# Fitting a nanobody to a nuclear transport factor 2 family protein

The surface we are looking at belongs to a nuclear transport factor 2 family protein from Alphaproteobacteria. Helices, strands and loops meet here to form a patch rich in methionine, leucine and proline, with aspartates, arginines and glutamines among them. Our binder, a nanobody, covers this patch with its three CDR loops and a little of its framework. Whenever we speak of a structure or an effect on binding, we mean something computed, never measured.

The target: MTGQELVDRYFGGMRNRDVETLLSLFVEDAVMILPDGRELAGRDAIRAMYGQLFSMQAPSPTPRTVIASESGVATEIEARLDDGTSRRTANFFQTDEDGRIRRLSIYKRG

The starting nanobody: QVQLQESGGGLVQPGGSLRLSCAASGFTFGSYYLSWVRQAPGEGREWVSSIFASTGATYYADSVKGRFTIARDNVKNTLYLLMDSLKSDDTAVYYCARTEVEGGVPIVTYWGQGTQVTVSS

This is the structural model for those sequences.
Amino acid sequence: MTGQELVDRYFGGMRNRDVETLLSLFVEDAVMILPDGRELAGRDAIRAMYGQLFSMQAPSPTPRTVIASESGVATEIEARLDDGTSRRTANFFQTDEDGRIRRLSIYKRG
Amino acid sequence: QVQLQESGGGLVQPGGSLRLSCAASGFTFGSYYLSWVRQAPGEGREWVSSIFASTGATYYADSVKGRFTIARDNVKNTLYLLMDSLKSDDTAVYYCARTEVEGGVPIVTYWGQGTQVTVSS
């Protein structure tokens, strides 16, 4: 799976609120690091986070710049808020040999 | 400056009811979630309920659905949690929180001080 395919499937899963498609992109012992520093270890914790997120019906993020390598993908993400402000974050996807996510780090701009 | 101040906690018997309040100041209710999060002794924080401030849409964890009701009063800038049919498992410190979604994940940007709810016979 290429880095661009990973981005397309990840953010497609986000738009479709499809928890099982998202989880299929992660290895079983994957780790997700949230912008507040909280660590989610393993598929069960990651599933719970996406379940909460989709229960809250949050707007889907939009990927912008994608930079891919053999070992991962970095992408800049934009989210527009209802108060007219805009937020940018960065997702760093570290992948295994098959292109599945071992570690996803999300960083926010201030 | 943003401030969140909870009140209304206390001791109640199983099957009882409580109403928690959270007075908010330093921001206008808008395009973020107002949330209740609880922490039982020796455990991590558990999301309970959220309301999207601008639309009033409500969301609940499965463990409280049908028993708890989240509400807001935009005039008083106050968030509420109405808790019915309380169980011993509901014993926790309850936090009011302002929640934003960043990078497609929920983040608490401001926490209140917490109010203790104890359900015991």
């Amino acid at each position: 799976m290429t880095g661009q395919e990973l981005v397309d499937r990840y953010f497609g899963g986000m738009r479709n609120r499809d928890v099982e498609t998202l989880l299929s992109l992660f290895v079983e012992d994957a780790v997700m690091i949230l912008p507040d520093g909280r660590e989610l270890a393993g598929r069960d914790a990651i599933r719970a986070m996406y379940g909460q997120l989709f229960s809250m019906q949050a707007p889907s993020p939009t990927p912008r710049t994608v930079i891919a390598s053999e070992s991962g993908v970095a992408t800049e993400i934009e989210a527009r808020l209802d108060d007219g402000t805009s937020r940018r974050t960065a997702n760093f996807f570290q992948t295994d040999e098959d292109g599945r996510i071992r570690r996803l780090s999300i960083y926010k701009r201030g | 400056q943003v401030q969140l101040q909870e009140s209304g906690g206390g001791l109640v018997q199983p099957g009882g009811s409580l109403r928690l309040s959270c007075a908010a100041s330093g921001f206008t209710f808008g395009s973020y979630y107002l949330s209740w999060v609880r922490q039982a002794p020796g455990e991590g924080r558990e999301w309970v309920s959220s309301i999207f401030a601008s639309t009033g849409a409500t969301y609940y964890a499965d463990s409280v659905k049908g028993r708890f009701t989240i509400a807001r009063d935009n005039v008083k800038n106050t968030l509420y949690l109405l808790m019915d049919s309380l169980k011993s498992d509901d014993t926790a410190v309850y936090y009011c929180a302002r929640t934003e979604v960043e990078g497609g994940v929920p983040i608490v940007t401001y926490w209140g001080q917490g109010t203790q709810v104890t359900v015991s016979s």

Residues are numbered sequentially along each chain, without an antibody numbering scheme. Each candidate makes one swap in the current lead, the best design so far, and is compared with it. We begin with the starting nanobody in that role.

## G104I

Isoleucine in place of G104, in CDR3, leaves predicted affinity about level. The glycine only grazes the target's M14, L53 and P61, while isoleucine rests against its Y10, M14, P61 and I106. But the nanobody shifts, and among other changes its E100 loses a salt bridge to the target's R87. Gains and losses may cancel, and we keep glycine.

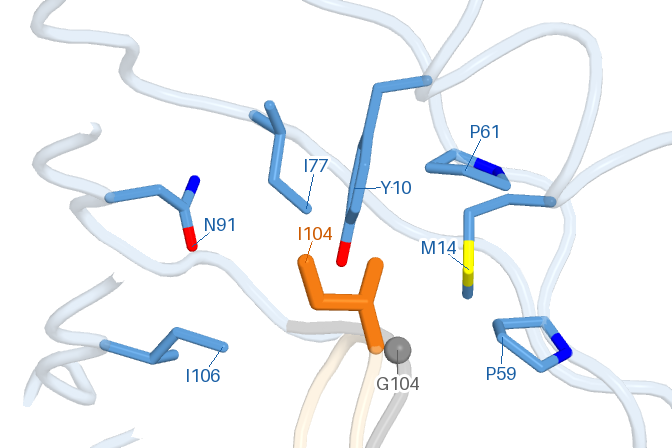
G104I, with the old residue in gray, the new side chain in orange, and target residues including Y10, M14, P61 and I106 in blue. Dashes in these pictures mark polar contacts in a single prediction; the description keeps to bonds found in a majority of the models.

## V105Y

Next door, V105Y is predicted to weaken binding. Valine nestles among the target's L34, P35, M49 and I106, nonpolar company that suits a small branched side chain. With tyrosine, the nanobody cannot be placed reliably, so we can only infer that the ring is too bulky.

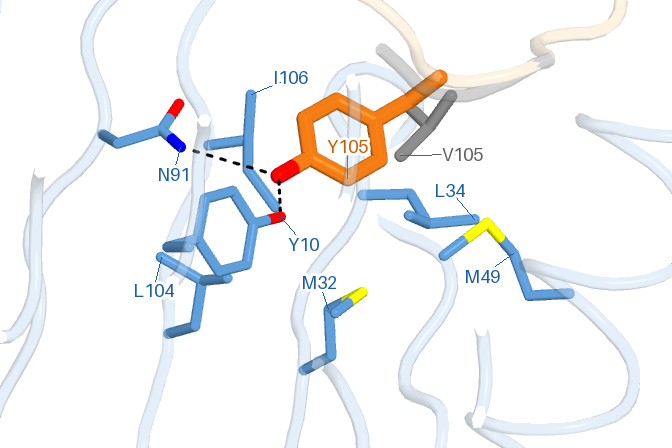
V105Y, with the target's M32, L34, M49 and I106.

## I107V

Trimming CDR3's I107 to valine makes no appreciable difference to predicted binding. Both side chains lie against the target's P35 and D36, which suggests that isoleucine's extra carbon adds little. The current lead stays as it is.

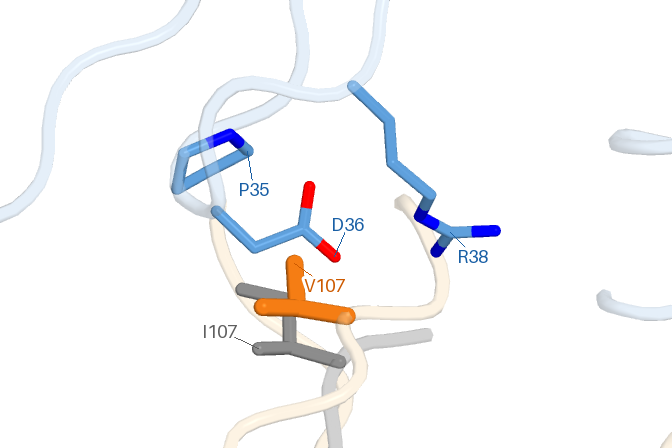
I107V beside the target's P35, D36 and R38.

## Y59R

Predicted affinity falls with Y59R, in CDR2. Tyrosine lies along the target's S55, M56 and Q57, where a helix gives way to a loop. The arginine candidate yields no trustworthy arrangement of the complex. This uncharged stretch probably suits an aromatic ring better than a positive charge.

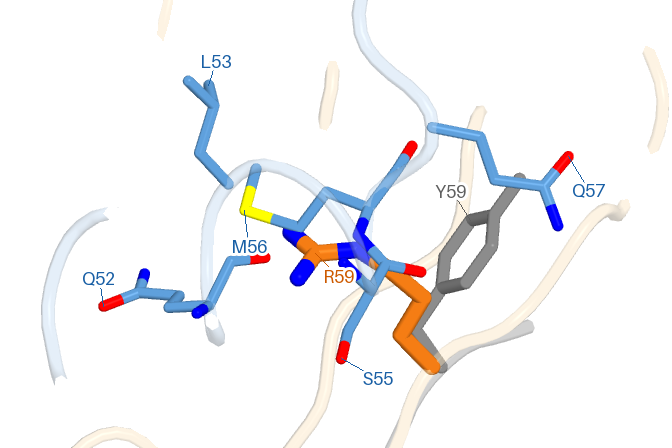
The Y59R variant laid onto the earlier design's pose, with the target's S55, M56 and Q57.

## P106N

Back in CDR3, P106N lowers predicted affinity. Proline sits against the target's helical residues M49, Q52 and L53, and its ring restricts the nanobody's backbone. Asparagine is polar and more flexible, so it may sacrifice both fit and loop shape, though this complex is too uncertain to show us.

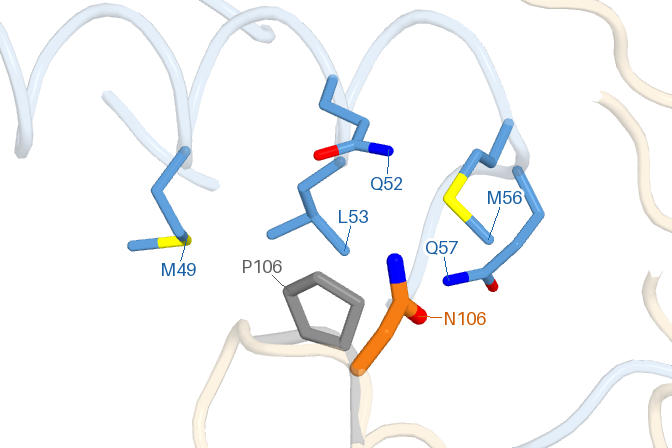
P106N, with M49, Q52 and L53 of the target.

## V105M

The swap V105M, in CDR3, is predicted to weaken binding. Valine's contacts with the target's L34, P35, M49 and I106 give way to a model with no dependable placement. Methionine is nonpolar too, so taken with tyrosine, it suggests that compact shape matters here.

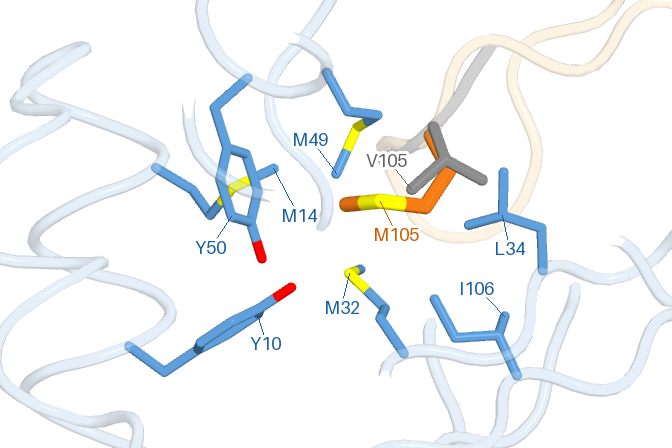
V105M among target residues including L34, M49, Y50 and I106.

## G103N

When CDR3's G103 becomes asparagine, predicted affinity falls. Glycine just brushes the target's P61, T89 and I106, and the new complex is too doubtful for us to read its contacts. Perhaps there is little room for a side chain, or the loop needs a bend that glycine makes easily.

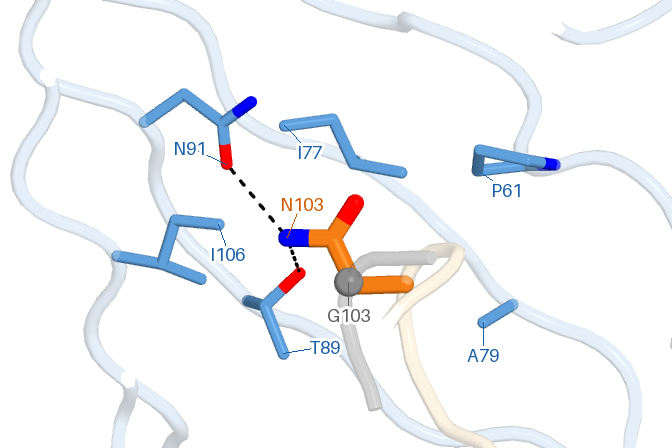
G103N near the target's P61, T89 and I106.

## Y33N

In CDR1, Y33N is predicted to weaken binding. Tyrosine both leans on the target's M56 and hydrogen-bonds to its backbone. Asparagine can form hydrogen bonds, but is probably too short to do these jobs, and the nanobody's position becomes uncertain. The starting design remains the current lead.

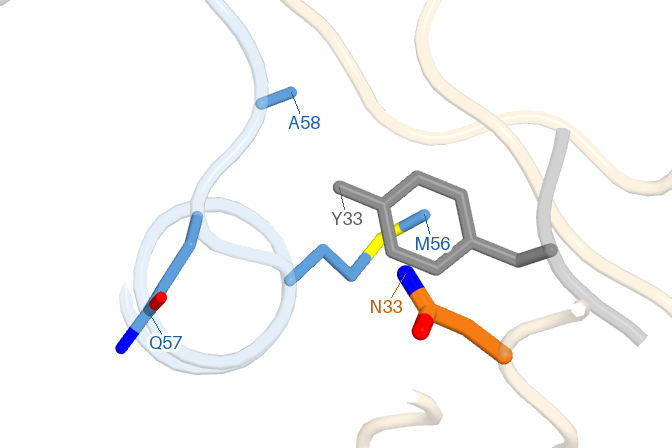
Y33N, with the target's M56, Q57 and A58.

## F52R

In CDR2, F52R is predicted to strengthen binding greatly. Phenylalanine sets a nonpolar ring against the target's negatively charged D82. Arginine forms a salt bridge with that aspartate and also lies against the target's P59. Nearby, the nanobody's S54 gains a hydrogen bond to the same aspartate, and its S31 meets the target's L81. Matching the charge plausibly settles this whole edge of the interface. This candidate becomes the current lead.

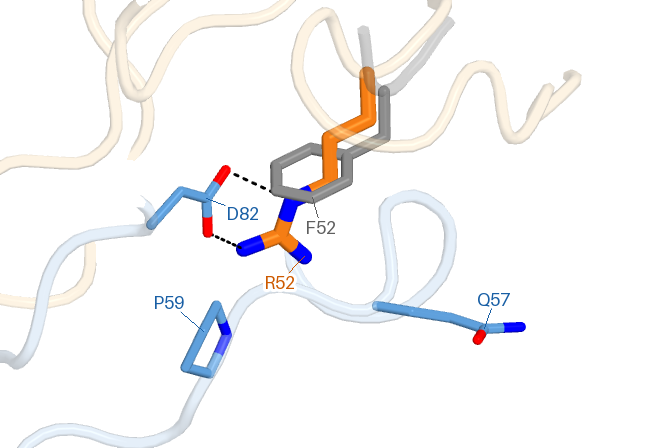
F52R, with Q57, P59 and D82 of the target.

## I107V alongside R52

With arginine now in place, I107V again leaves predicted affinity essentially unchanged. Valine keeps isoleucine's contacts with the target's P35 and D36. Elsewhere, the nanobody's E102 trades packing against the target's P35 and R87 for a salt bridge to the target's K108. We retain isoleucine.

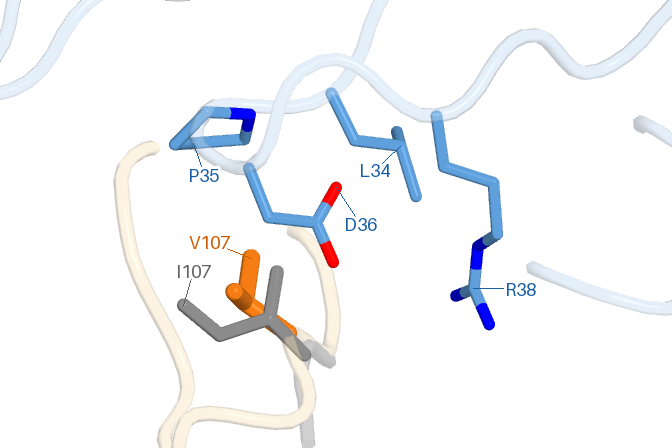
I107V beside the target's L34, P35, D36 and R38.

## F29S

Predicted affinity rises with F29S, in CDR1. Phenylalanine scarcely reaches the target's D83, and serine makes no consistent contact with the target at all. The contacts do not explain the gain, although an effect on the loop's shape is possible. We carry S29 forward with R52.

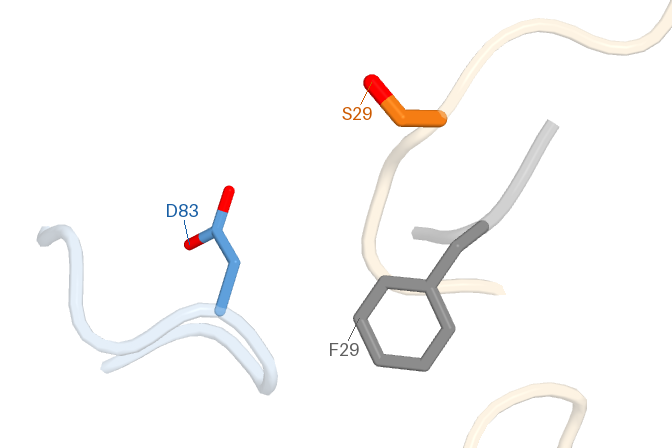
F29S, with the target's D83.

## R52N

Swapping CDR2's R52 for asparagine sends predicted affinity sharply down. In the current lead, arginine makes its salt bridge to the target's D82 and a hydrogen bond to the target's backbone at Q57. Asparagine hardly reaches the aspartate, and the nanobody's S54 loses its hydrogen bond there too. Polarity alone seems a poor substitute for length and positive charge, so arginine stays.

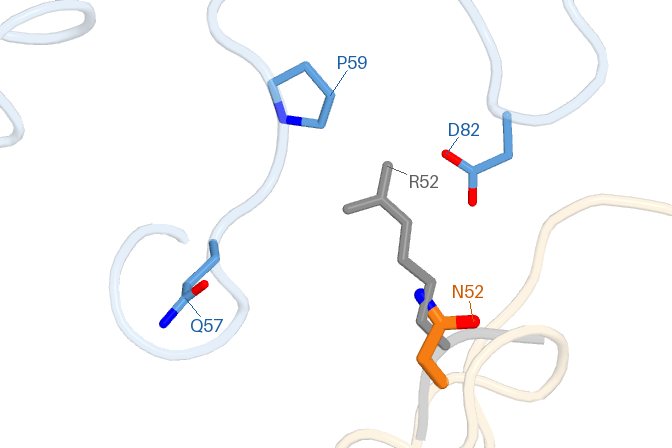
R52N near the target's Q57, P59 and D82.

## G104Y

Tyrosine at CDR3's G104 is predicted to weaken binding greatly. Where glycine only skims the surface, tyrosine hydrogen-bonds to the target's Y10 and N91 and presses against residues including its M14, P61, I77 and I106. Meanwhile, the nanobody's S31 loses its packing against the target's L81 and D82, and its S54 loses the hydrogen bond to that aspartate. As with isoleucine, filling this space appears to cost contacts elsewhere, here at a much higher price.

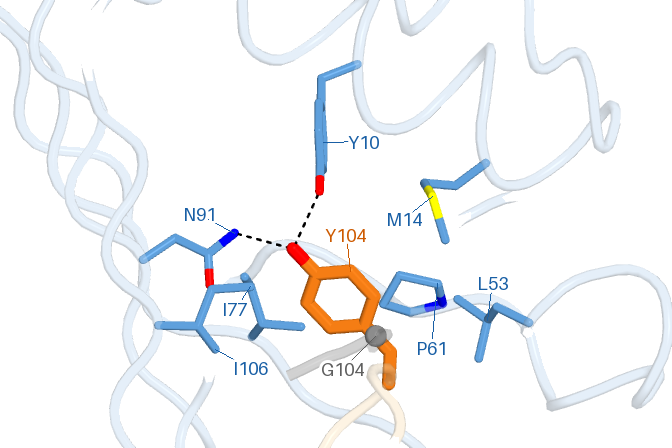
G104Y among the target's Y10, M14, P61, I77, N91 and I106.

## S50T

S50T adds a methyl group in CDR2, and predicted affinity falls steeply. Serine lightly touches the target's M56, whereas threonine sits firmly against it. The nanobody's Y59 gains a hydrogen bond to that methionine's backbone, but its Y33 loses one, and its framework residue W47 loses contact with the methionine. The extra bulk may disturb a closely fitted cluster.

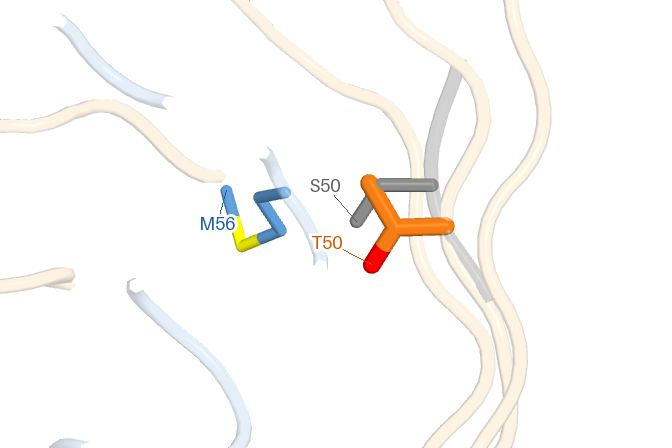
S50T beside the target's M56.

## V101A

Shrinking CDR3's V101 to alanine is predicted to weaken binding. Valine rests on the target's L53 and A58, which alanine can only graze. The nanobody's E100 picks up a salt bridge to the target's K108, while its S31 and E102 each lose some packing. The reduced nonpolar contact is the simplest explanation, and we keep valine.

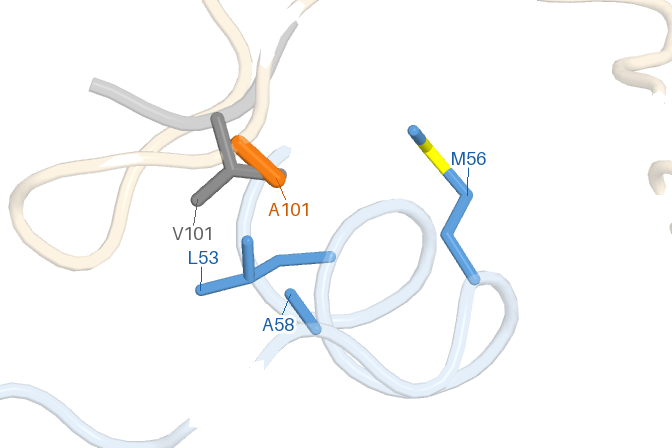
V101A, with the target's L53, M56 and A58.

## T99I

At the base of CDR3, T99I is predicted to strengthen binding. Threonine and isoleucine alike make only glancing contact with the target's Q52 and M56. The nanobody's R52 gains packing against the target's P59, while the backbones of its P106 and V108 lose hydrogen bonds to the target's R38 and D36, respectively. These changes offer no clear explanation, though isoleucine may support the loop from within. The swap joins the current lead.

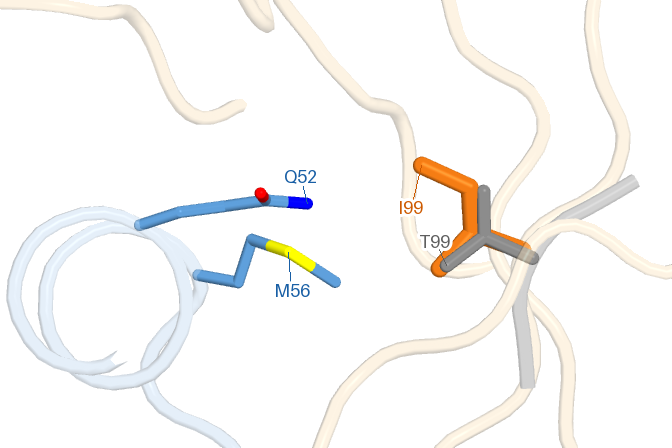
T99I near Q52 and M56 of the target.

## P106F

With P106F, in CDR3, predicted affinity drops. Phenylalanine keeps proline's contacts with the target's M49, Q52 and L53 and extends to its M56. The broader contact apparently fails to make up for proline's compact shape or its restraint on the backbone.

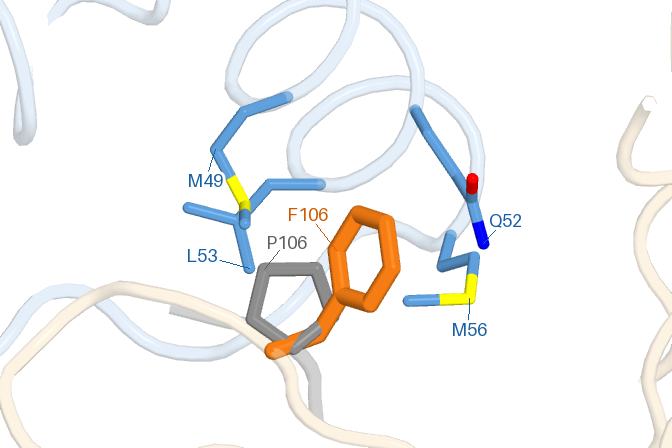
P106F, with the target's M49, Q52, L53 and M56.

## P106L

Leucine in place of P106 is also predicted to weaken binding. It too adds M56 to proline's target partners M49, Q52 and L53, while the nanobody's Y59 loses contact with the target's S55. Polar, aromatic and aliphatic replacements all fall short, which points to the proline ring itself. Proline stays.

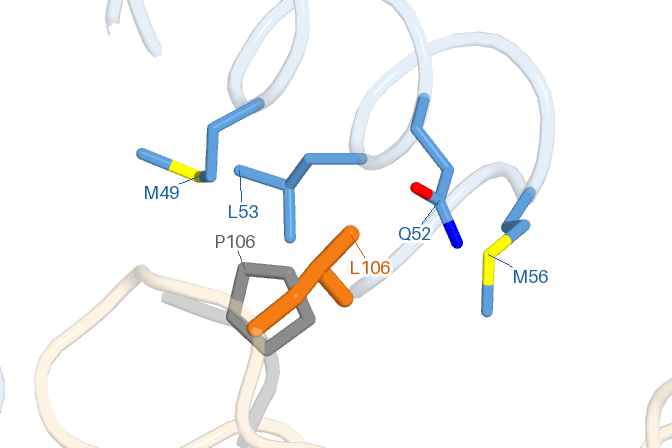
P106L beside M49, Q52, L53 and M56 of the target.

## F29S, F52R and T99I together

The best design of the series carries F29S, F52R and T99I. Its predicted binding is far stronger than that of the start, and its interface is modelled with confidence.

The final nanobody: QVQLQESGGGLVQPGGSLRLSCAASGFTSGSYYLSWVRQAPGEGREWVSSIRASTGATYYADSVKGRFTIARDNVKNTLYLLMDSLKSDDTAVYYCARIEVEGGVPIVTYWGQGTQVTVSS

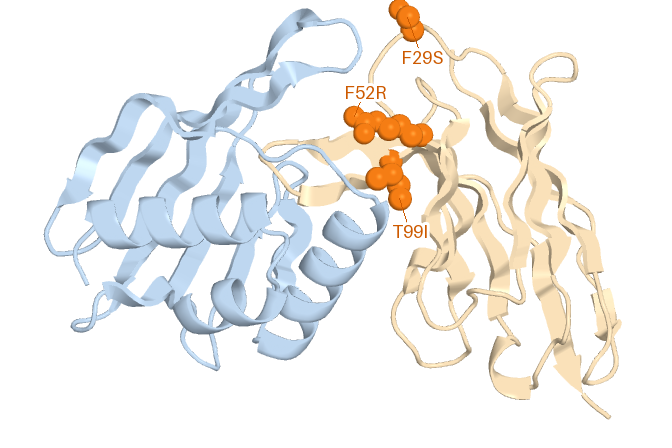
The whole final complex, with the target in pale blue, the nanobody in pale orange, and the side chains from F29S, F52R and T99I as orange spheres.

So what does this target want from a binder? At its D82, the predictions favor a long, positively charged partner: arginine at nanobody position 52, supported by hydrogen bonds from the nanobody's S31 and S54. Around the target's M56, they favor the nanobody's aromatic Y33, W47 and Y59, with a small serine at 50 leaving them room.

Along CDR3, the predictions favor compact nonpolar side chains: valine at 101 and 105, proline at 106, and either isoleucine or valine at 107. The nanobody's E100 and E102 pair with the target's R87, though no swap tests them. Serine at 29 and isoleucine at 99 are preferred for reasons the contacts leave open.

Finally, the predictions argue against adding bulk at nanobody positions 50, 103 and 105, shortening 33, 52 or 101, putting arginine at 59, or replacing the proline at 106. Glycine is enough at 104, where larger side chains touch more of the target but give up contacts elsewhere.